# Side-chain swaps in a minibinder against deoxynucleotide monophosphate kinase

The starting design is an 89-residue helical minibinder that lays helices 1 and 4 against a deoxynucleotide monophosphate kinase from Hyphomicrobiales.

Target sequence: MMLAADQSAVIGFCGLAGSGKTTLAEYLVEHHGFVRVPFAGPLKAMAAAFGLTPAEMSGSLKEEPCEALCGKTPRQFMQLLGTEFGRQMLGPDLWVNAWRRAVARHLEEALVDDRPLRIVCDDVRFANEAAPIRALGGRVVMLLRRGAGSKSGFSHPSEALDFLPDKCVGNDREIQMALEEALA

Starting binder: MESRLKDNLIQALKLYFGDDDDDEFEEIIKAFEEMNDEESAEKFYERAEKLMRKYENDDDDSEVKKAILRLVFLYVKEKLKDLKEEEKE

Binder L5, L74, Y75 and E78 gather around target L164, while binder Y16, V64 and I68 meet target L144. Every structure and binding verdict here comes from computation, not from experiment. Each design makes swaps in the incumbent, the best binder so far.

## Design 1: N8S

In helix 1, N8 rests against target K167 and C168, hydrogen-bonding to the C168 backbone. Serine is predicted to boost binding greatly, and this design becomes the incumbent.

S8 keeps the hydrogen bond and binder L5 gains target P165 and K167, although binder D61 loses its contacts with target R146 and G147. The shorter side chain may let the helix settle closer.

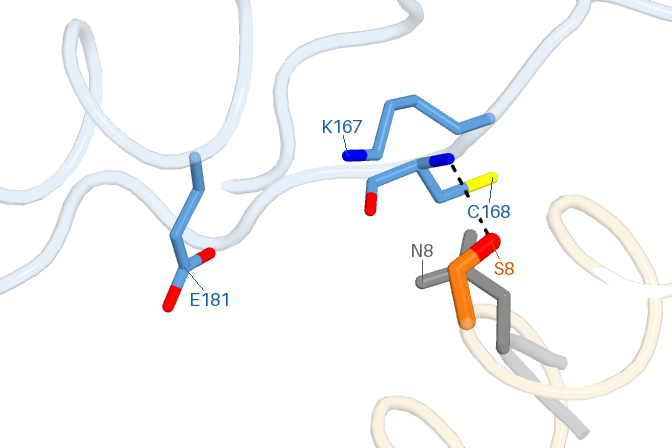
N8S near target K167, C168 and E181, with the old side chain gray, the new one orange and target residues blue. Only one of the repeated predictions is pictured each time, with dashes for its possible hydrogen bonds; the text counts only contacts that most of the models share.

## Design 2: M1R

The binder's first residue, M1, has no lasting target contact. Predicted binding is essentially unchanged with arginine, so the incumbent stays. R1 only grazes target D166, probably too loosely for the opposite charges to matter.

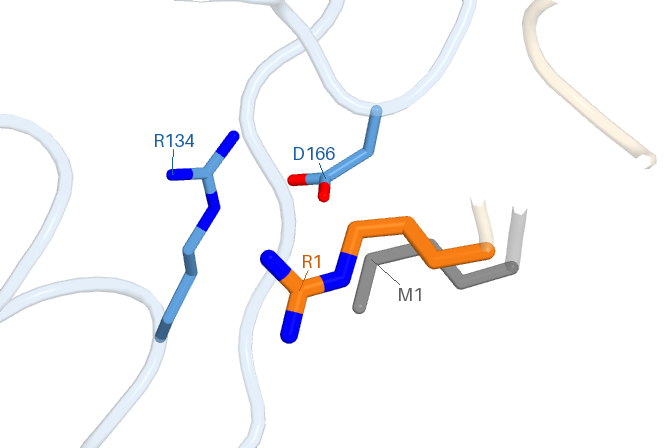
M1R with target R134 and D166.

## Design 3: R4E, Y16F, E38I, D82K

R4 sits near like-charged target R139 and hydrogen-bonds to the A184 backbone. Y16 touches target L144, R146 and D172, hydrogen-bonding to D172 and the L144 backbone. E38 and D82 lie outside the interface.

The design scores level with the incumbent and is set aside. E4 forms salt bridges with target R139 and K167, while F16 keeps ring contacts but loses both hydrogen bonds. A gain and a loss may cancel.

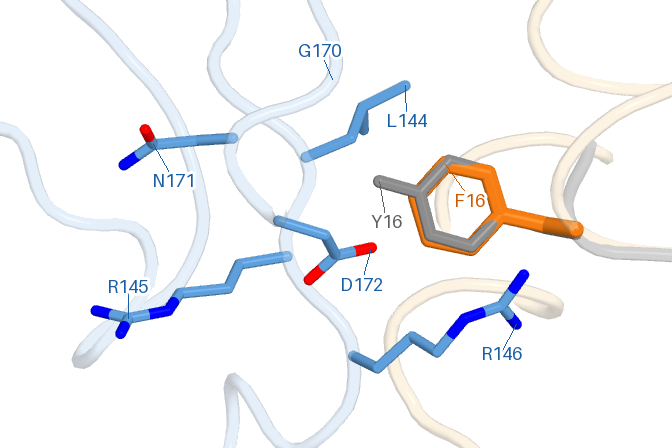
Y16F among target L144, R145, R146 and D172.

## Design 4: I68F

I68, in helix 4, leans on target L144. With phenylalanine the modelled interaction gets far weaker, and I68 stays. The binder can no longer be placed reliably, perhaps because the ring is too bulky for this spot.

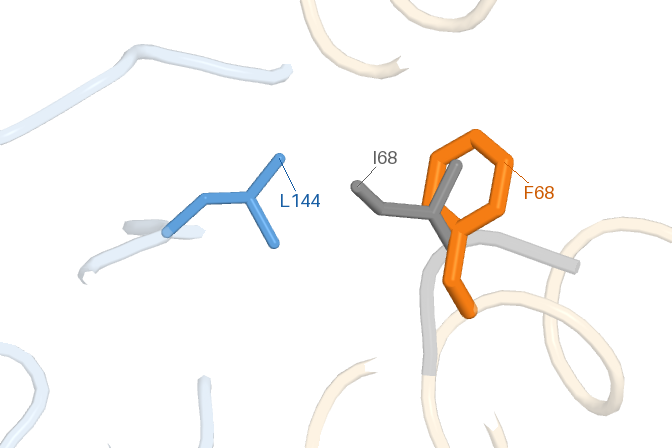
I68F beside target L144.

## Design 5: Y16D

Aspartate replaces the tyrosine that spans target L144, R146 and D172. This design scores far below the incumbent and is dropped. D16 makes a salt bridge with target R146, which apparently cannot repay the lost ring packing and hydrogen bonds.

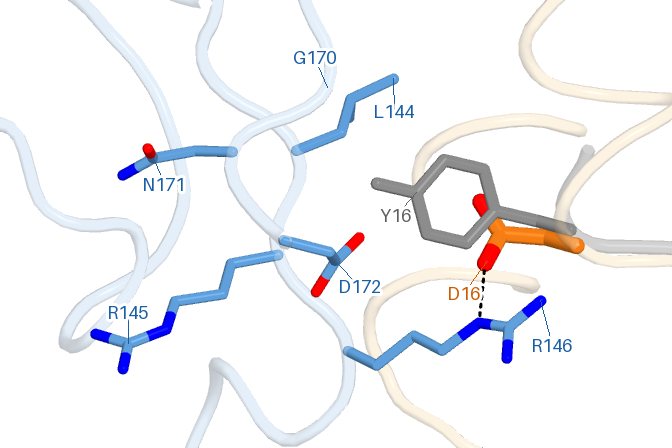
Y16D with target L144, R146 and D172.

## Design 6: F44M, E63P, R70N, L74Q

E63 touches target G149, and L74 lies against target F163 and L164. F44 and R70 have no steady partner on the target. Predicted binding hardly moves, and the incumbent stands.

P63 still meets G149, N70 brushes target S158, and M44 stays clear. Q74 keeps L164 and hydrogen-bonds to the target backbone at L161 and F163, possibly making up for its lower hydrophobicity.

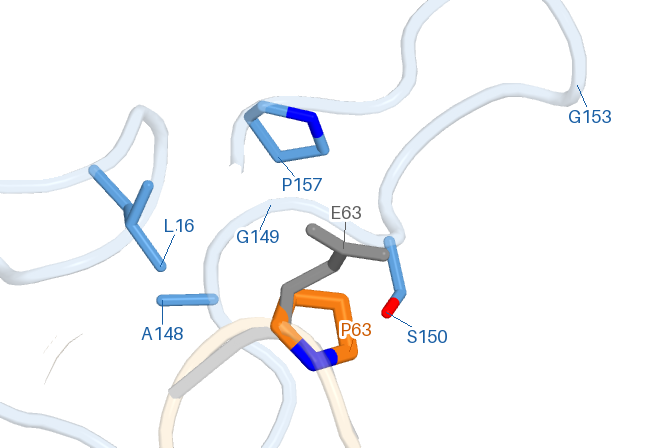
E63P near target A148, G149 and S150.

## Design 7: R4E, L15D, E63P, A67Q

R4 faces positive target R139, and the L15 backbone hydrogen-bonds to target R146. E63 and A67 touch target G149 and L16, respectively. Together the swaps are expected to help, and all four enter the incumbent.

E4 pairs with target R139 and K167, while D15 and P63 preserve the earlier contacts. Q67 keeps target L16 and, along with binder L71, gains target M142. Charge matching and wider packing are plausible causes, but no swap is isolated, and both R4E and E63P also appear in designs that tie.

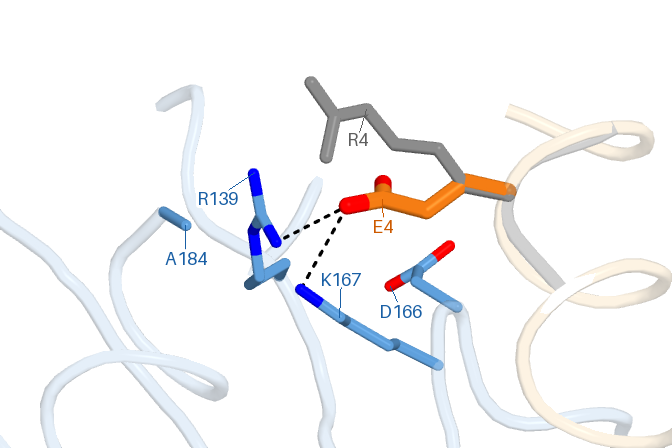
R4E with target R139, D166, K167 and A184.

## Design 8: E4D, L5K, V64T, L74A

E4 bridges target R139 and K167, and L5 lies along target L164 to K167. V64 skims target L144 and its neighbours, and L74 touches target L164. The combination is predicted to diminish binding and is not kept.

D4 loses the salt bridges, K5 retains only target D166, and A74 scarcely reaches L164. T64 adds a hydrogen bond to the target R145 backbone, but the losses probably outweigh it.

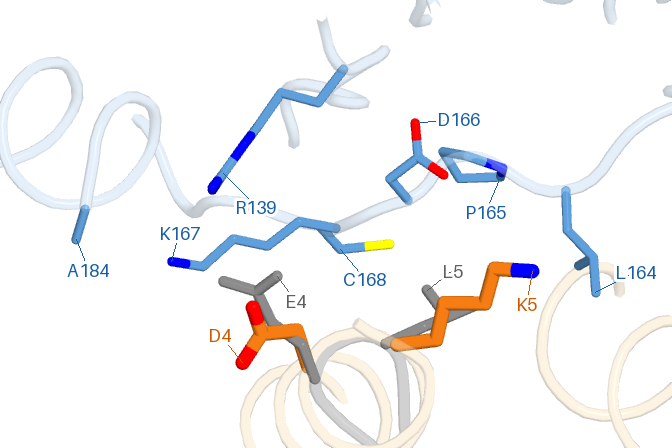
L5K and E4D near target R139, L164, D166 and K167.

## Design 9: S3E

S3, early in helix 1, does not engage the target. Glutamate is expected to neither help nor hurt and is not adopted. E3 finds no partner either, which likely explains the tie.

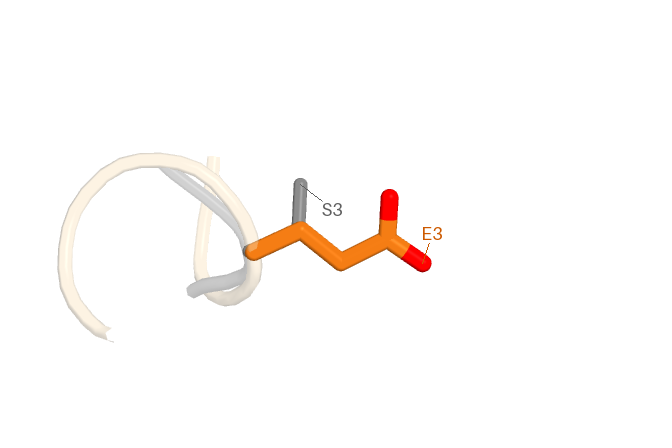
S3E, with no target residue near enough to draw.

## Design 10: Y16R

Arginine takes the place of Y16, which hydrogen-bonds to target L144 and D172 and rests against R146. Predicted binding is weaker, so tyrosine remains.

R16 keeps the bond to the L144 backbone and forms a salt bridge with D172, but brings positive charge close to R146. That repulsion and the missing ring may account for the drop.

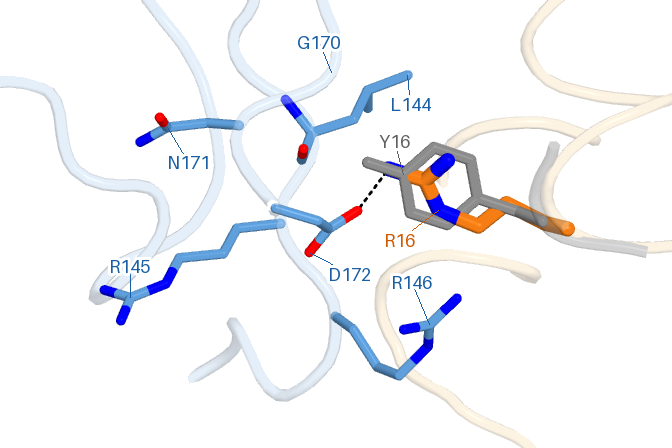
Y16R among target L144, R146 and D172.

## Design 11: E4D, L5I, A12S, I68V

E4 pairs with target R139 and K167, and L5 covers target L164 to K167. I68 contacts target L144, which A12 only brushes. The design scores below the incumbent and is discarded.

I5 keeps its neighbours and adds a backbone hydrogen bond with target D166, V68 still meets L144, and S12 makes only faint contact. D4 again lacks the salt bridges, making its shorter reach a suspect, though it is not tested alone.

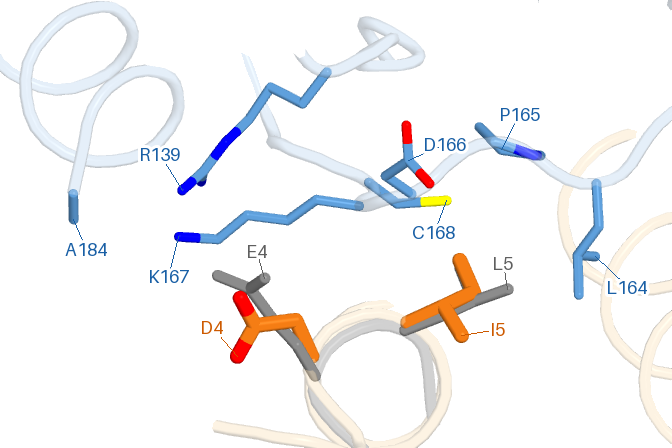
L5I and E4D with target R139, L164, D166 and K167.

## Design 12: L5F, S8G, Y16K, E78L

L5 and E78 both touch target L164, S8 bonds to the target C168 backbone, and Y16 bonds to target L144 and D172. The modelled interaction gets much weaker, and the incumbent holds.

No trustworthy arrangement of the complex emerges, so contacts cannot assign blame. Disturbing several anchors at once, with a helix-loosening glycine among the swaps, may be too much.

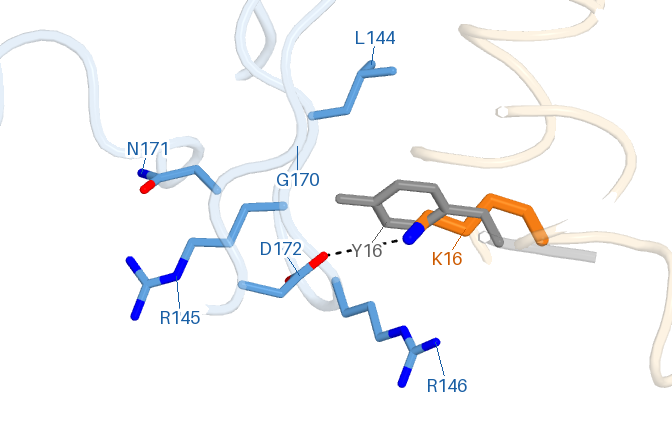
Y16K near target L144, R146 and D172.

## Design 13: A12L, V64D, R70S, L74K

A12 and V64 lightly touch target L144, L74 meets target L164, and R70 has no stable contact. These swaps are expected to hurt badly, and none carries forward.

L12 presses on target L144 and C168, D64 and K74 bond to the target backbone at G147 and L161, and S70 stays free. Binder Y16, though unchanged, loses its hold on L144 and its packing against target D172. Added bulk or charge beside L144 may displace it.

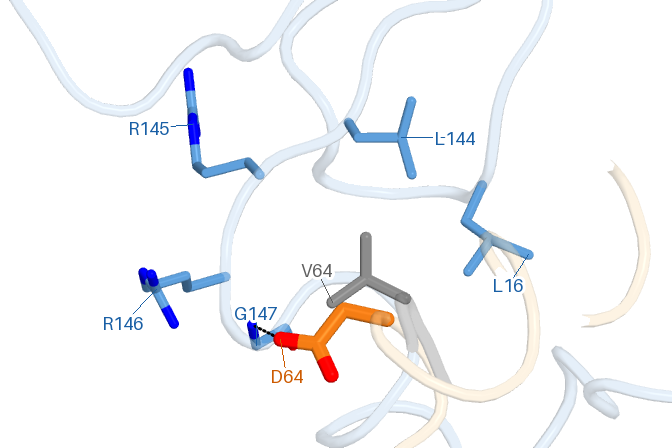
V64D with target L144, R145, R146 and G147.

## Design 14: R70Y

R70, in helix 4, has no consistent target partner. Tyrosine scores about the same, leaving the incumbent in place. Y70 hydrogen-bonds to the target L161 backbone, perhaps merely replacing a bond to water.

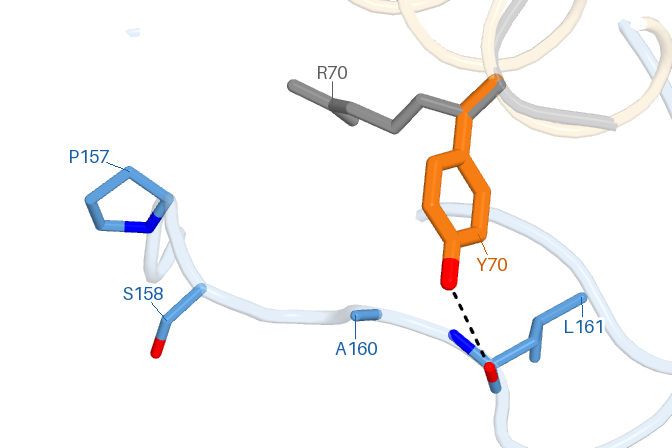
R70Y near target P157, S158, A160 and L161.

## Design 15: Q11R

Q11, in helix 1, makes no persistent contact with the target. Arginine leaves predicted binding much as it is and is not retained. R11 forms a salt bridge with target E181, which may be too exposed to add much.

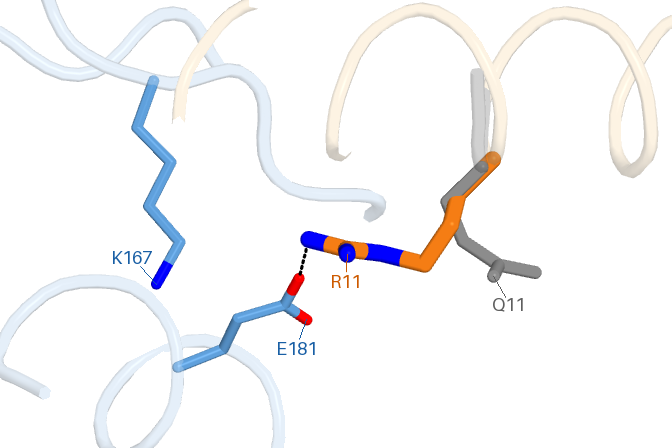
Q11R with target K167 and E181.

## The final design and what the target wants

Design 7 is the overall best, carrying R4E, N8S, L15D, E63P and A67Q. It scores far above the start, and its interface is confidently predicted.

Final binder: MESELKDSLIQALKDYFGDDDDDEFEEIIKAFEEMNDEESAEKFYERAEKLMRKYENDDDDSPVKKQILRLVFLYVKEKLKDLKEEEKE

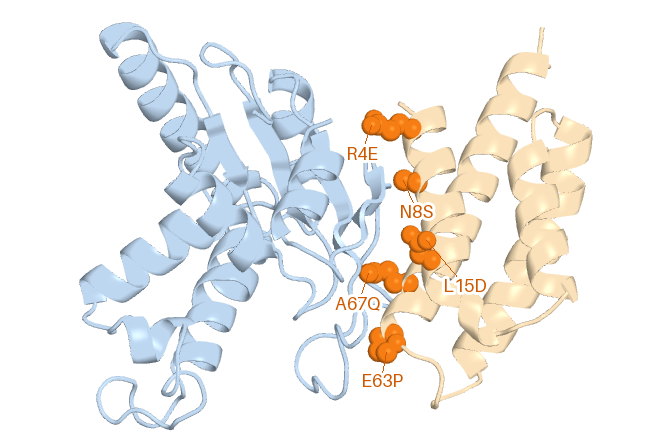
The whole final complex, target pale blue and binder pale orange, with side chains that differ from the start as orange spheres.

The predictions favor a binder that covers two hydrophobic patches. Binder Y16 and I68 hold target L144, and binder L5, L74, Y75 and E78 surround target L164, with Q67 and L71 adding contact at target M142. Position 8 prefers a small residue that bonds to the target C168 backbone, and N8S is the only swap predicted to help on its own. Position 16 suits an aromatic ring over either charge. At position 4, glutamate reaches target R139 and K167 where aspartate falls short, although that evidence comes from combined swaps.

The predictions disfavor a bulky ring at binder position 68 and, less certainly, added bulk at 12 or charge at 5 and 64. New polar contacts from positions 11 and 70 bring no clear computed gain.